The target is a SLAP domain-containing protein from Sporosarcina. Its site combines helices and strands, with aromatic and aliphatic side chains next to a basic patch, and the binder is a 65-residue helical minibinder. All structures and binding outcomes here come from computation, not experiment.

Target sequence: MQIVFEATWEATLSDQQKQAFIHQYETKRSVQEEFTATPILLKHKRDGGLVATVFLQNNRDEVLSIREATVCVVNERGDTAAEETFSLSLDIPPFTATPWSFVFLPTYVNSIEEPTDGWKVIIK

Starting binder: NFLFIFLKMSKEEQIEYLIEDFLEELYDILAKPKILSPKEKFEIIFAMFYGEQMLEEVREIKKRQ

Here is the predicted structure of the unmutated complex.
């Protein structure tokens, strides 16, 4: 099944602005699960926090409502670099991918290692 | 004292610092629990992504200096 991008995001940005996001998504995407997060940007903040910008992707044929999510950033070795539970208000239409940023507080970041392209984001 | 340190930096170092500072502000906006429309969130997320791209480019230019 083809994945579409969220309509408001599509309408908000120019084609040029979207192209860099789409390139990262296409390079890094995985479609093995009913709900996936594809990392677009992983970066440590100055305060020791971490920013994880992802495409959240609903691979099901029903609306996915997310109100609370435990988000885990994992390195290539399987070690948890950061883990925090976020409150959010997000409804993702069927077969739709939408950008979202999770900003981890320093207390939930377990590693100072710089993220690489092999790192993953897991929504529990 | 910060102004003194900043003015002694190379131009590339100054640009790098300003981009980093701008990005930290955007991250802090997104870290707050609410108040942004979906459109505003997407625009800030784009600004973050593009700012990180610019930062990477400035750092590459610095390495060649």
């Amino acid at each position: 099944m083809q994945i579409v991008f969220e309509a408001t995001w599509e309408a908000t940005l120019s084609d040029q602005q979207k192209q860099a996001f789409i390139h990262q998504y296409e390079t890094k995407r995985s479609v093995q699960e009913e709900f996936t997060a594809t990392p677009i940007l992983l970066k440590h903040k100055r305060d020791g926090g971490l920013v994880a910008t992802v495409f959240l992707q609903n691979n099901r044929d029903e609306v996915l409502s997310i109100r609370e999510a435990t988000v885990c950033v994992v390195n290539e070795r399987g070690d948890t670099a950061a883990e925090e539970t976020f409150s959010l208000s997000l409804d993702i239409p069927p077969f739709t991918a939408t950008p979202w940023s999770f900003v981890f507080l320093p207390t939930y970041v377990n590693s100072i290692e710089e993220p690489t392209d092999g790192w993953k984001v897991i929504i529990k | 004292n910060f102004l003194f340190i900043f003015l002694k930096m190379s131009k590339e170092e100054q640009i790098e610092y300003l981009i980093e500072d701008f990005l930290e502000e955007l991250y802090d906006i997104l870290a707050k629990p609410k108040i942004l429309s979906p459109k505003e969130k997407f625009e800030i997320i784009f600004a973050m992504f593009y700012g990180e791209q610019m930062l990477e480019e400035v750092r590459e230019i610095k390495k060649r200096q």

The binder's second helix faces target K45 and R46, while its third lies across target W9, F21 and W100. Each mutant carries replacements in the binder and is compared with the template, meaning the best design so far.

## Mutant 1

E24Y+F49M+E52D alters both helices. Binder E24 pairs with target K45 and hydrogen-bonds to the R46 backbone, F49 covers target A20, F21, Q24 and I40, and E52 meets target L41 and K43.

Predicted affinity decreases. No reliable bound arrangement emerges, so contacts cannot explain why, though losing a salt bridge and an aromatic ring together could be costly.

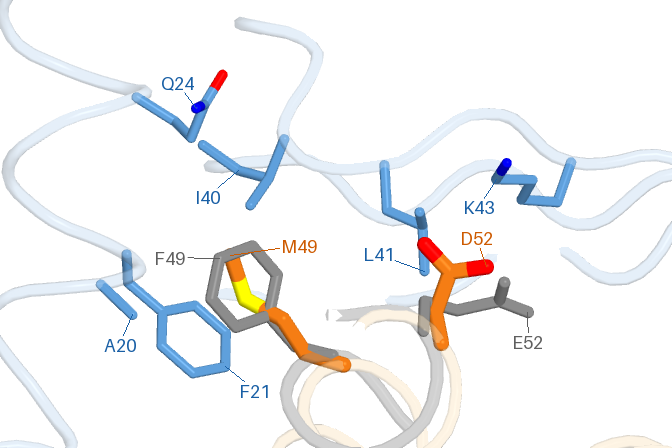
F49M and E52D near target F21, I40 and K43, with old side chains gray, new ones orange and target residues blue. The close-ups each come from a single predicted structure, whose polar contacts are dashed; the text counts only contacts that most of the models share.

## Mutant 2

In K41R+I45V, both original binder residues touch target W100, and I45 also reaches target F21 and S101.

This mutant comes out behind in the prediction, and its placement is uncertain. The smaller valine may leave a gap, but its effect cannot be separated from the arginine's.

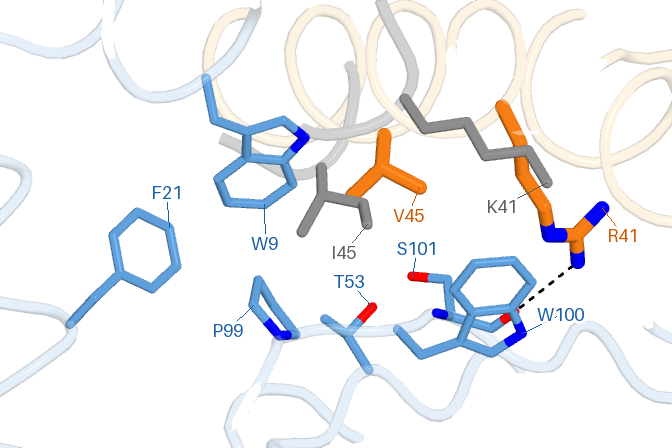
I45V and K41R near target F21, W100 and S101.

## Mutant 3

E52D alone shortens an acid that rests against target L41 and forms a salt bridge with target K43.

The mutant is expected to be a much stronger binder and becomes the template. Aspartate keeps those contacts, and binder M48 now meets target T53. Holding the same charge on a shorter side chain may let the helix settle more snugly. The setback in mutant 1 therefore probably involves its other replacements.

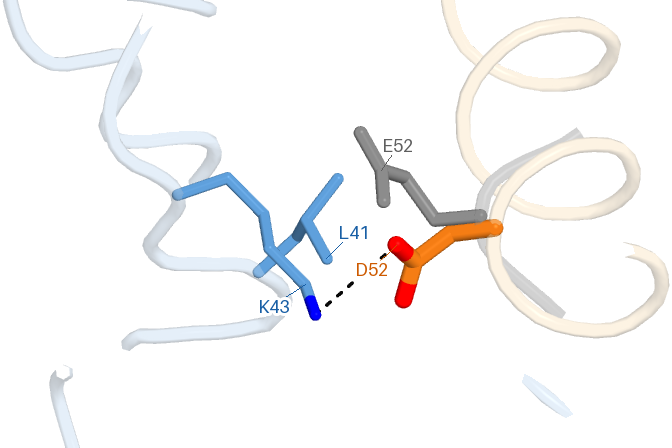
E52D beside target L41 and K43.

## Mutant 4

L30A+K41Y trims a leucine that only grazes target S101 and V103, and exchanges the lysine lying against target W100.

Predicted affinity increases, and both replacements are kept. Y41 stays against target W100 and adds a hydrogen bond to the S101 backbone, while A30 remains peripheral. Binder P33 and F42 pick up target W100 and E6 respectively, and M48 leaves target T53. Tyrosine is the likelier contributor, since it offers both a ring for packing and a hydroxyl for bonding, but it is not tested alone.

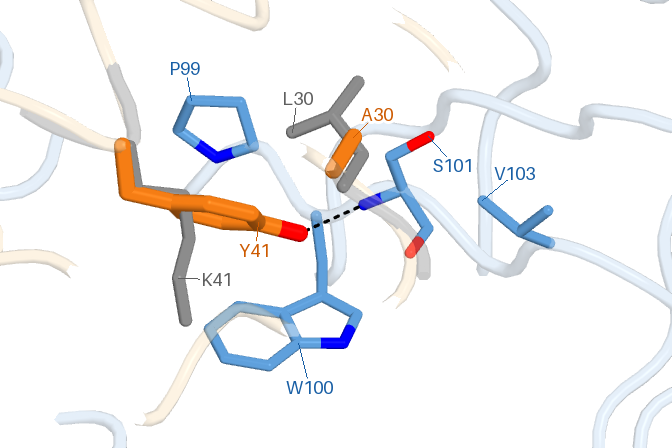
K41Y and L30A near target W100, S101 and V103.

## Mutant 5

S10T+P38R+Y50E changes positions with little hold on the target. Binder P38 brushes target T8, while S10 and Y50 make no lasting contact.

The mutant comes out ahead in the prediction and is the new template. R38 lies against target T8 and forms a salt bridge with E6, although binder E20 loses target R46 and F46 loses target F21. The new charge pair plausibly secures the start of the third helix, but the other replacements may contribute.

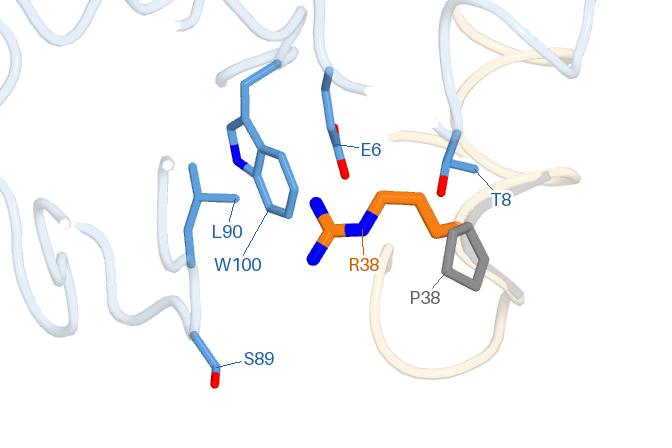
P38R near target E6 and T8.

## Mutant 6

R38H replaces the arginine that contacts target E6 and T8.

The result is expected to be a weaker binder. Histidine makes no salt bridge and only skims T8. It is shorter and mostly uncharged at neutral pH, which suggests that this position benefits from reach and positive charge.

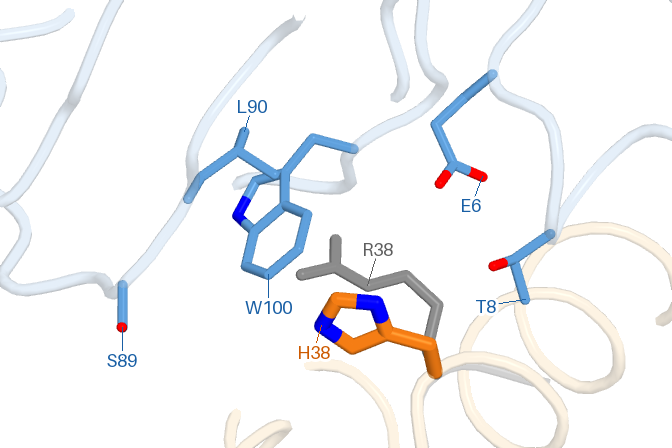
R38H near target E6 and T8.

## Mutant 7

E24D+F42L+F46S shrinks three side chains. Binder E24 lies along target K45 and R46, F42 sits among target E6, T8, W9 and P99, and F46 touches target L13 and Q17.

Predicted affinity decreases. D24 keeps its hydrogen bond to the target R46 backbone but loses K45, L42 loses target E6, and S46 touches target L13 and F21. New hydrogen bonds from binder R38 and E50 apparently fail to offset the thinner packing, though no single replacement can be blamed.

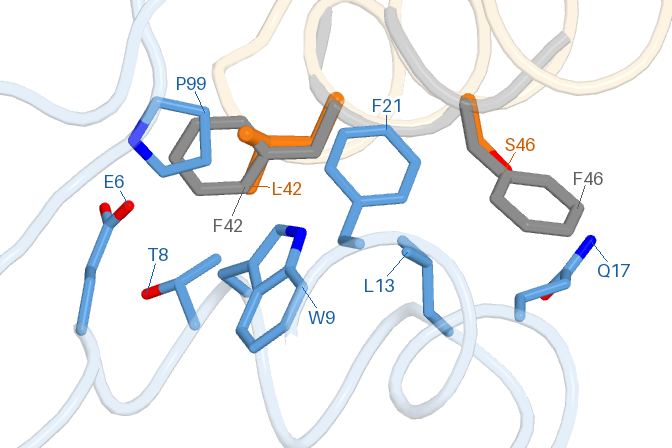
F42L and F46S near target W9, L13, Q17 and P99.

## Mutant 8

Y17M+R38H+K39R involves binder Y17, which grazes target R46, along with R38, paired with target E6, and K39, resting on target T12.

This one falls behind in the prediction. M17 and R39 behave like their predecessors, whereas H38 touches target T8 without bridging to E6. Binder F49 gains target Q24, and D52 loses its packing against target K43. Given mutant 6, histidine is the likely liability.

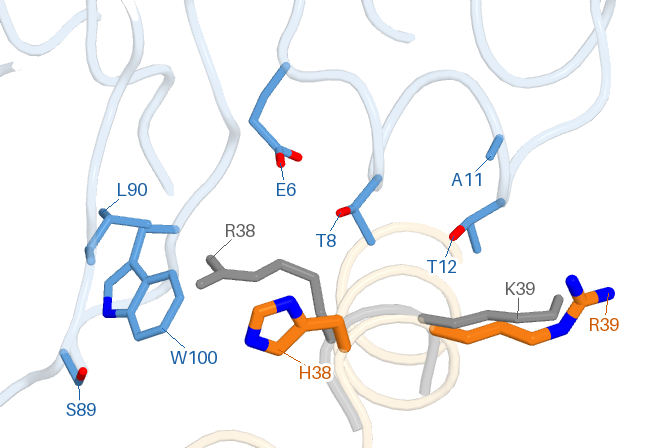
R38H and K39R near target E6, T8 and T12.

## Mutant 9

D21E+F46A+F49L lengthens the acid paired with target R46 and removes two rings, F46 from target L13 and Q17, and F49 from target A20, F21 and I40.

Predicted affinity is essentially unchanged, so the template stays. E21 preserves the salt bridge, A46 touches target W9 and F21, and L49 meets target F21, I40 and L41. Binder R38 gains contacts while E24, K39 and F42 shed some. The hydrophobic packing seems to be redistributed at little net cost.

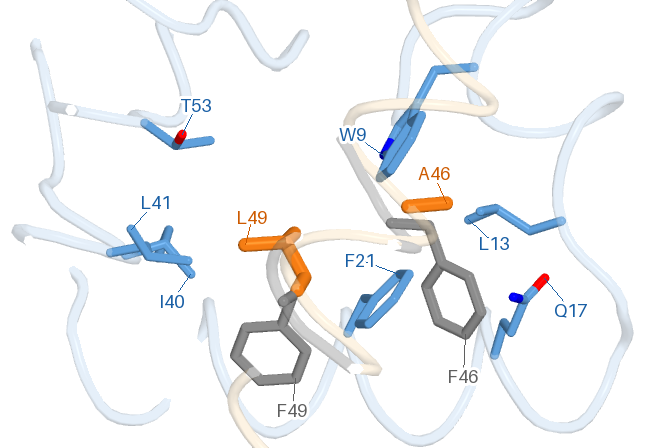
F49L and F46A near target W9, F21 and I40.

## Mutant 10

F42L+E43L+I45L puts leucines along the third helix. Binder F42 contacts target E6, T8, W9 and P99, E43 touches target T12, and I45 fits against target F21, P99, W100 and S101.

A weaker binder is predicted. L43 retains target T12, but L42 loses target E6 and L45 loses target F21 and S101, while binder R38 and F46 gain contacts. Leucine may match this surface less well than the flat ring at 42 or isoleucine's branching at 45.

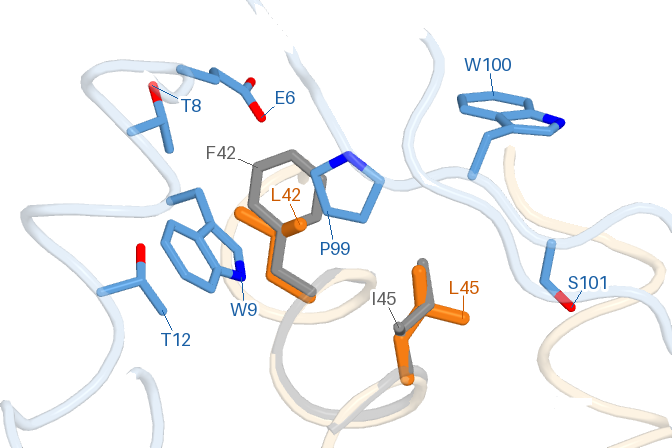
F42L and I45L near target W9, P99 and W100.

## Mutant 11

D28V+R38T+D52E changes the binder's salt-bridge partners for target K45, E6 and K43, respectively.

Predicted affinity decreases. V28 makes no stable contact, T38 touches only target T8, and E52 still bridges to target K43 without packing against it. Binder M48 and E56 lose target L41 and K43 respectively, though E20 regains target R46. The missing charge pairs and the longer acid could all contribute.

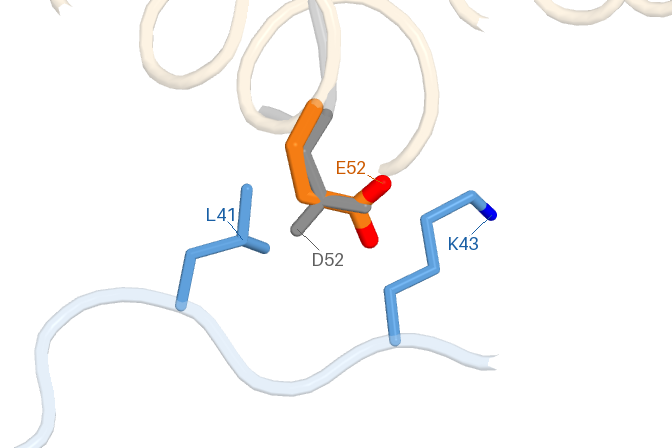
D52E beside target L41 and K43.

## Mutant 12

Q53F places an aromatic ring where glutamine makes only glancing contact with target A20.

The mutant comes out far behind in the prediction, with no dependable model of the complex. The ring may be too bulky or too nonpolar here, but there are no contacts to confirm that.

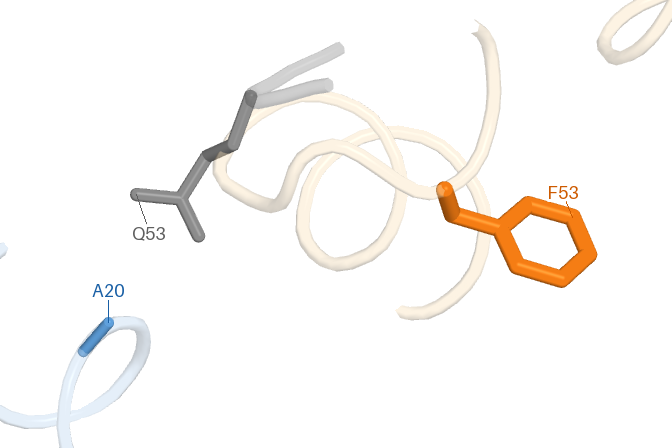
Q53F laid onto the template's pose, near target A20.

## Mutant 13

K32H+Y41F changes a loop lysine with no regular target partner and removes the hydroxyl from binder Y41, which lies on target W100 and bonds to the S101 backbone.

Predicted affinity decreases sharply. The binder shifts, and neither new residue holds on to the target. Binder P33 leaves target W100, while D52 loses its packing and E56 its salt bridge with target K43. The tyrosine's hydrogen bond may help keep the whole helix in position.

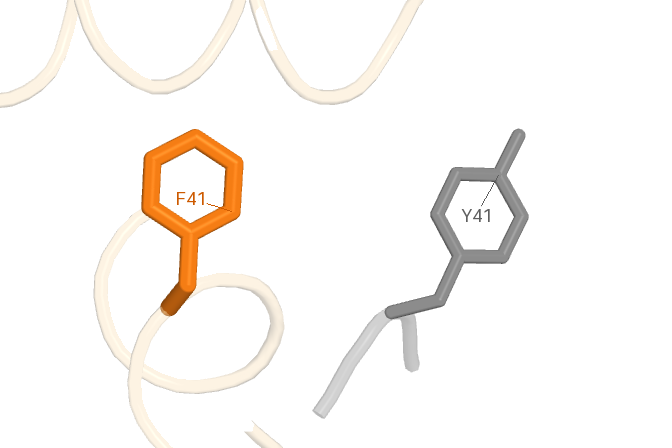
Y41F with the old binder laid onto the new pose, and no target residue near enough to draw.

## Mutant 14

A31I+M48L+F49I introduces branched side chains where binder A31 touches target V103, M48 touches target L41, and F49 covers target A20, F21 and I40.

This is expected to be a much weaker binder. I31 keeps target V103, but L48 hardly reaches the target and I49 loses target A20. Binder I45 and D52 also lose packing against target F21 and K43, respectively. All three positions remain hydrophobic, so shape is the probable problem.

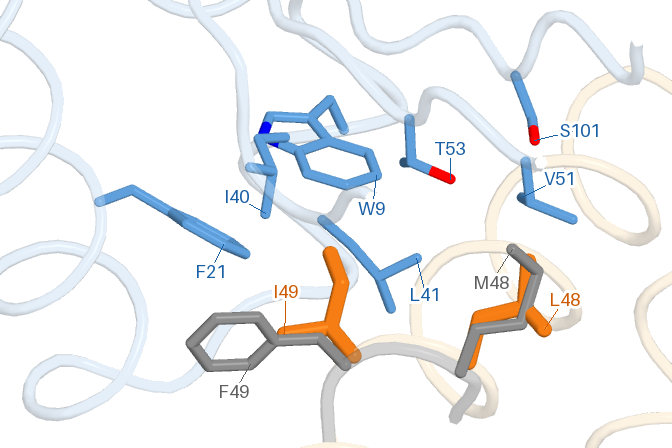
F49I and M48L near target F21, I40 and L41.

## Mutant 15

Y41F+F42Y moves a hydroxyl between neighboring binder rings, from the one contacting target W100 and S101 to the one among target E6, T8, W9 and P99.

It finishes far behind in the prediction and cannot be placed reliably. The replacement shared with mutant 13 points toward Y41F, though a polar group at 42 could also hurt.

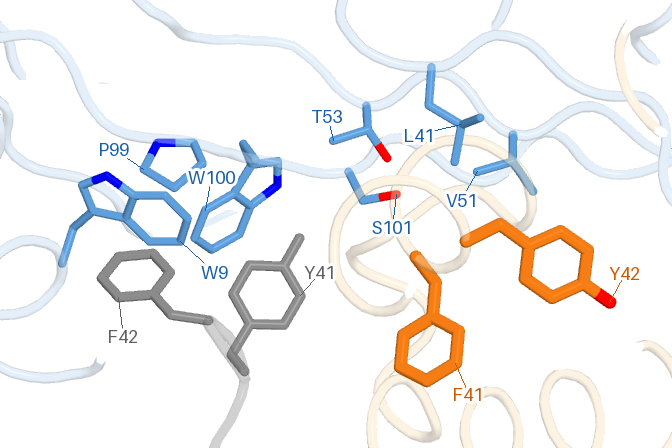
F42Y and Y41F laid onto the template's pose, near target W9, W100 and S101.

## Mutant 16

I35K+F46A changes a loop residue with no persistent target contact and removes the ring touching target L13 and Q17.

The prediction is about level, and the template is retained. A46 touches target W9, and binder R38 gains target S89 and W100. Binder F42 trades target E6 for T12, while K39 and I45 lose some packing. Together with mutant 9, this suggests that the ring at 46 is dispensable.

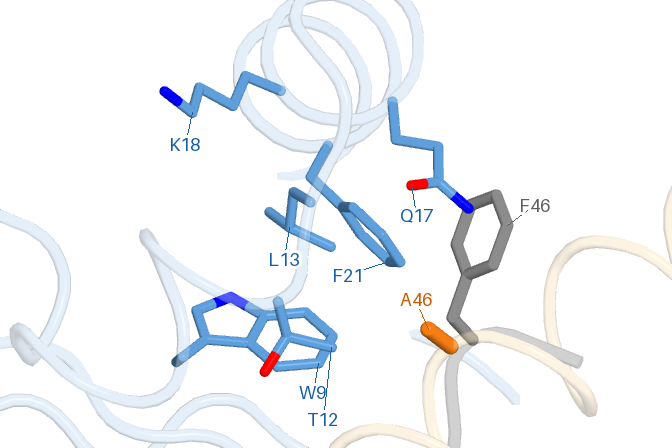
F46A near target W9, L13 and Q17.

## Mutant 17

E25K+Y41F reverses a charge that has no consistent target partner, and replaces the tyrosine engaging target W100 and S101.

Predicted affinity decreases greatly, and the binding geometry is unresolved. Y41F is never tested alone, but every mutant containing it suffers a large predicted loss, making the missing hydroxyl the simplest explanation.

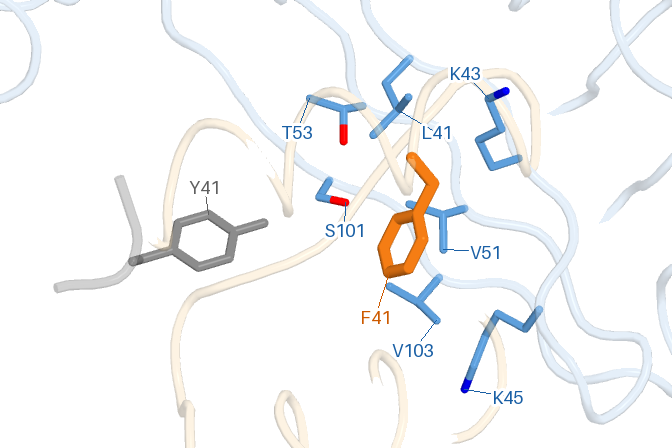
Y41F laid onto the template's pose, near target T53, S101 and V103.

## What the predictions favor

The best design is mutant 5, which carries S10T+L30A+P38R+K41Y+Y50E+E52D and is expected to be a much stronger binder than the starting one.

Final binder: NFLFIFLKMTKEEQIEYLIEDFLEELYDIAAKPKILSRKEYFEIIFAMFEGDQMLEEVREIKKRQ

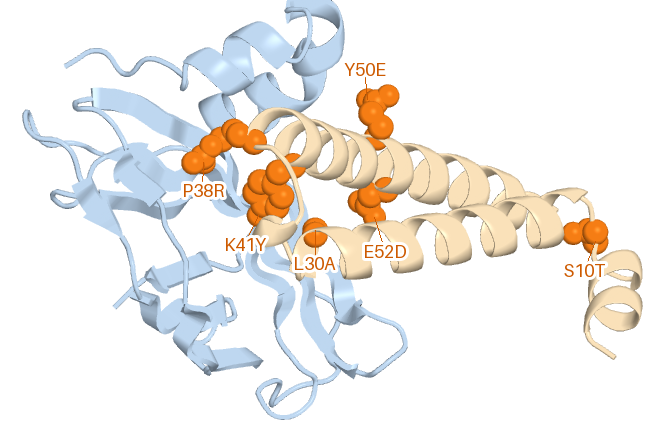
The final complex, with the target pale blue, the binder pale orange and side chains that differ from the start as orange spheres.

The predictions favor a hydrophobic third-helix face with charge pairs on either side. The clearest evidence supports a short acid at binder 52 for target K43, and arginine at 38 for target E6. Between them, tyrosine at 41 appears to anchor the helix on target W100 and the S101 backbone. Binder F42, I45, M48 and F49 supply the packing, while D21, E24 and D28 complement target K45 and R46, although these positions are only changed in combinations.

Alanine at binder 46 is tolerated, as are leucine at 49 and glutamate at 21 alongside it. The predictions argue against histidine at 38, glutamate at 52, phenylalanine at 41 or 53, and treating the central hydrophobic side chains as interchangeable.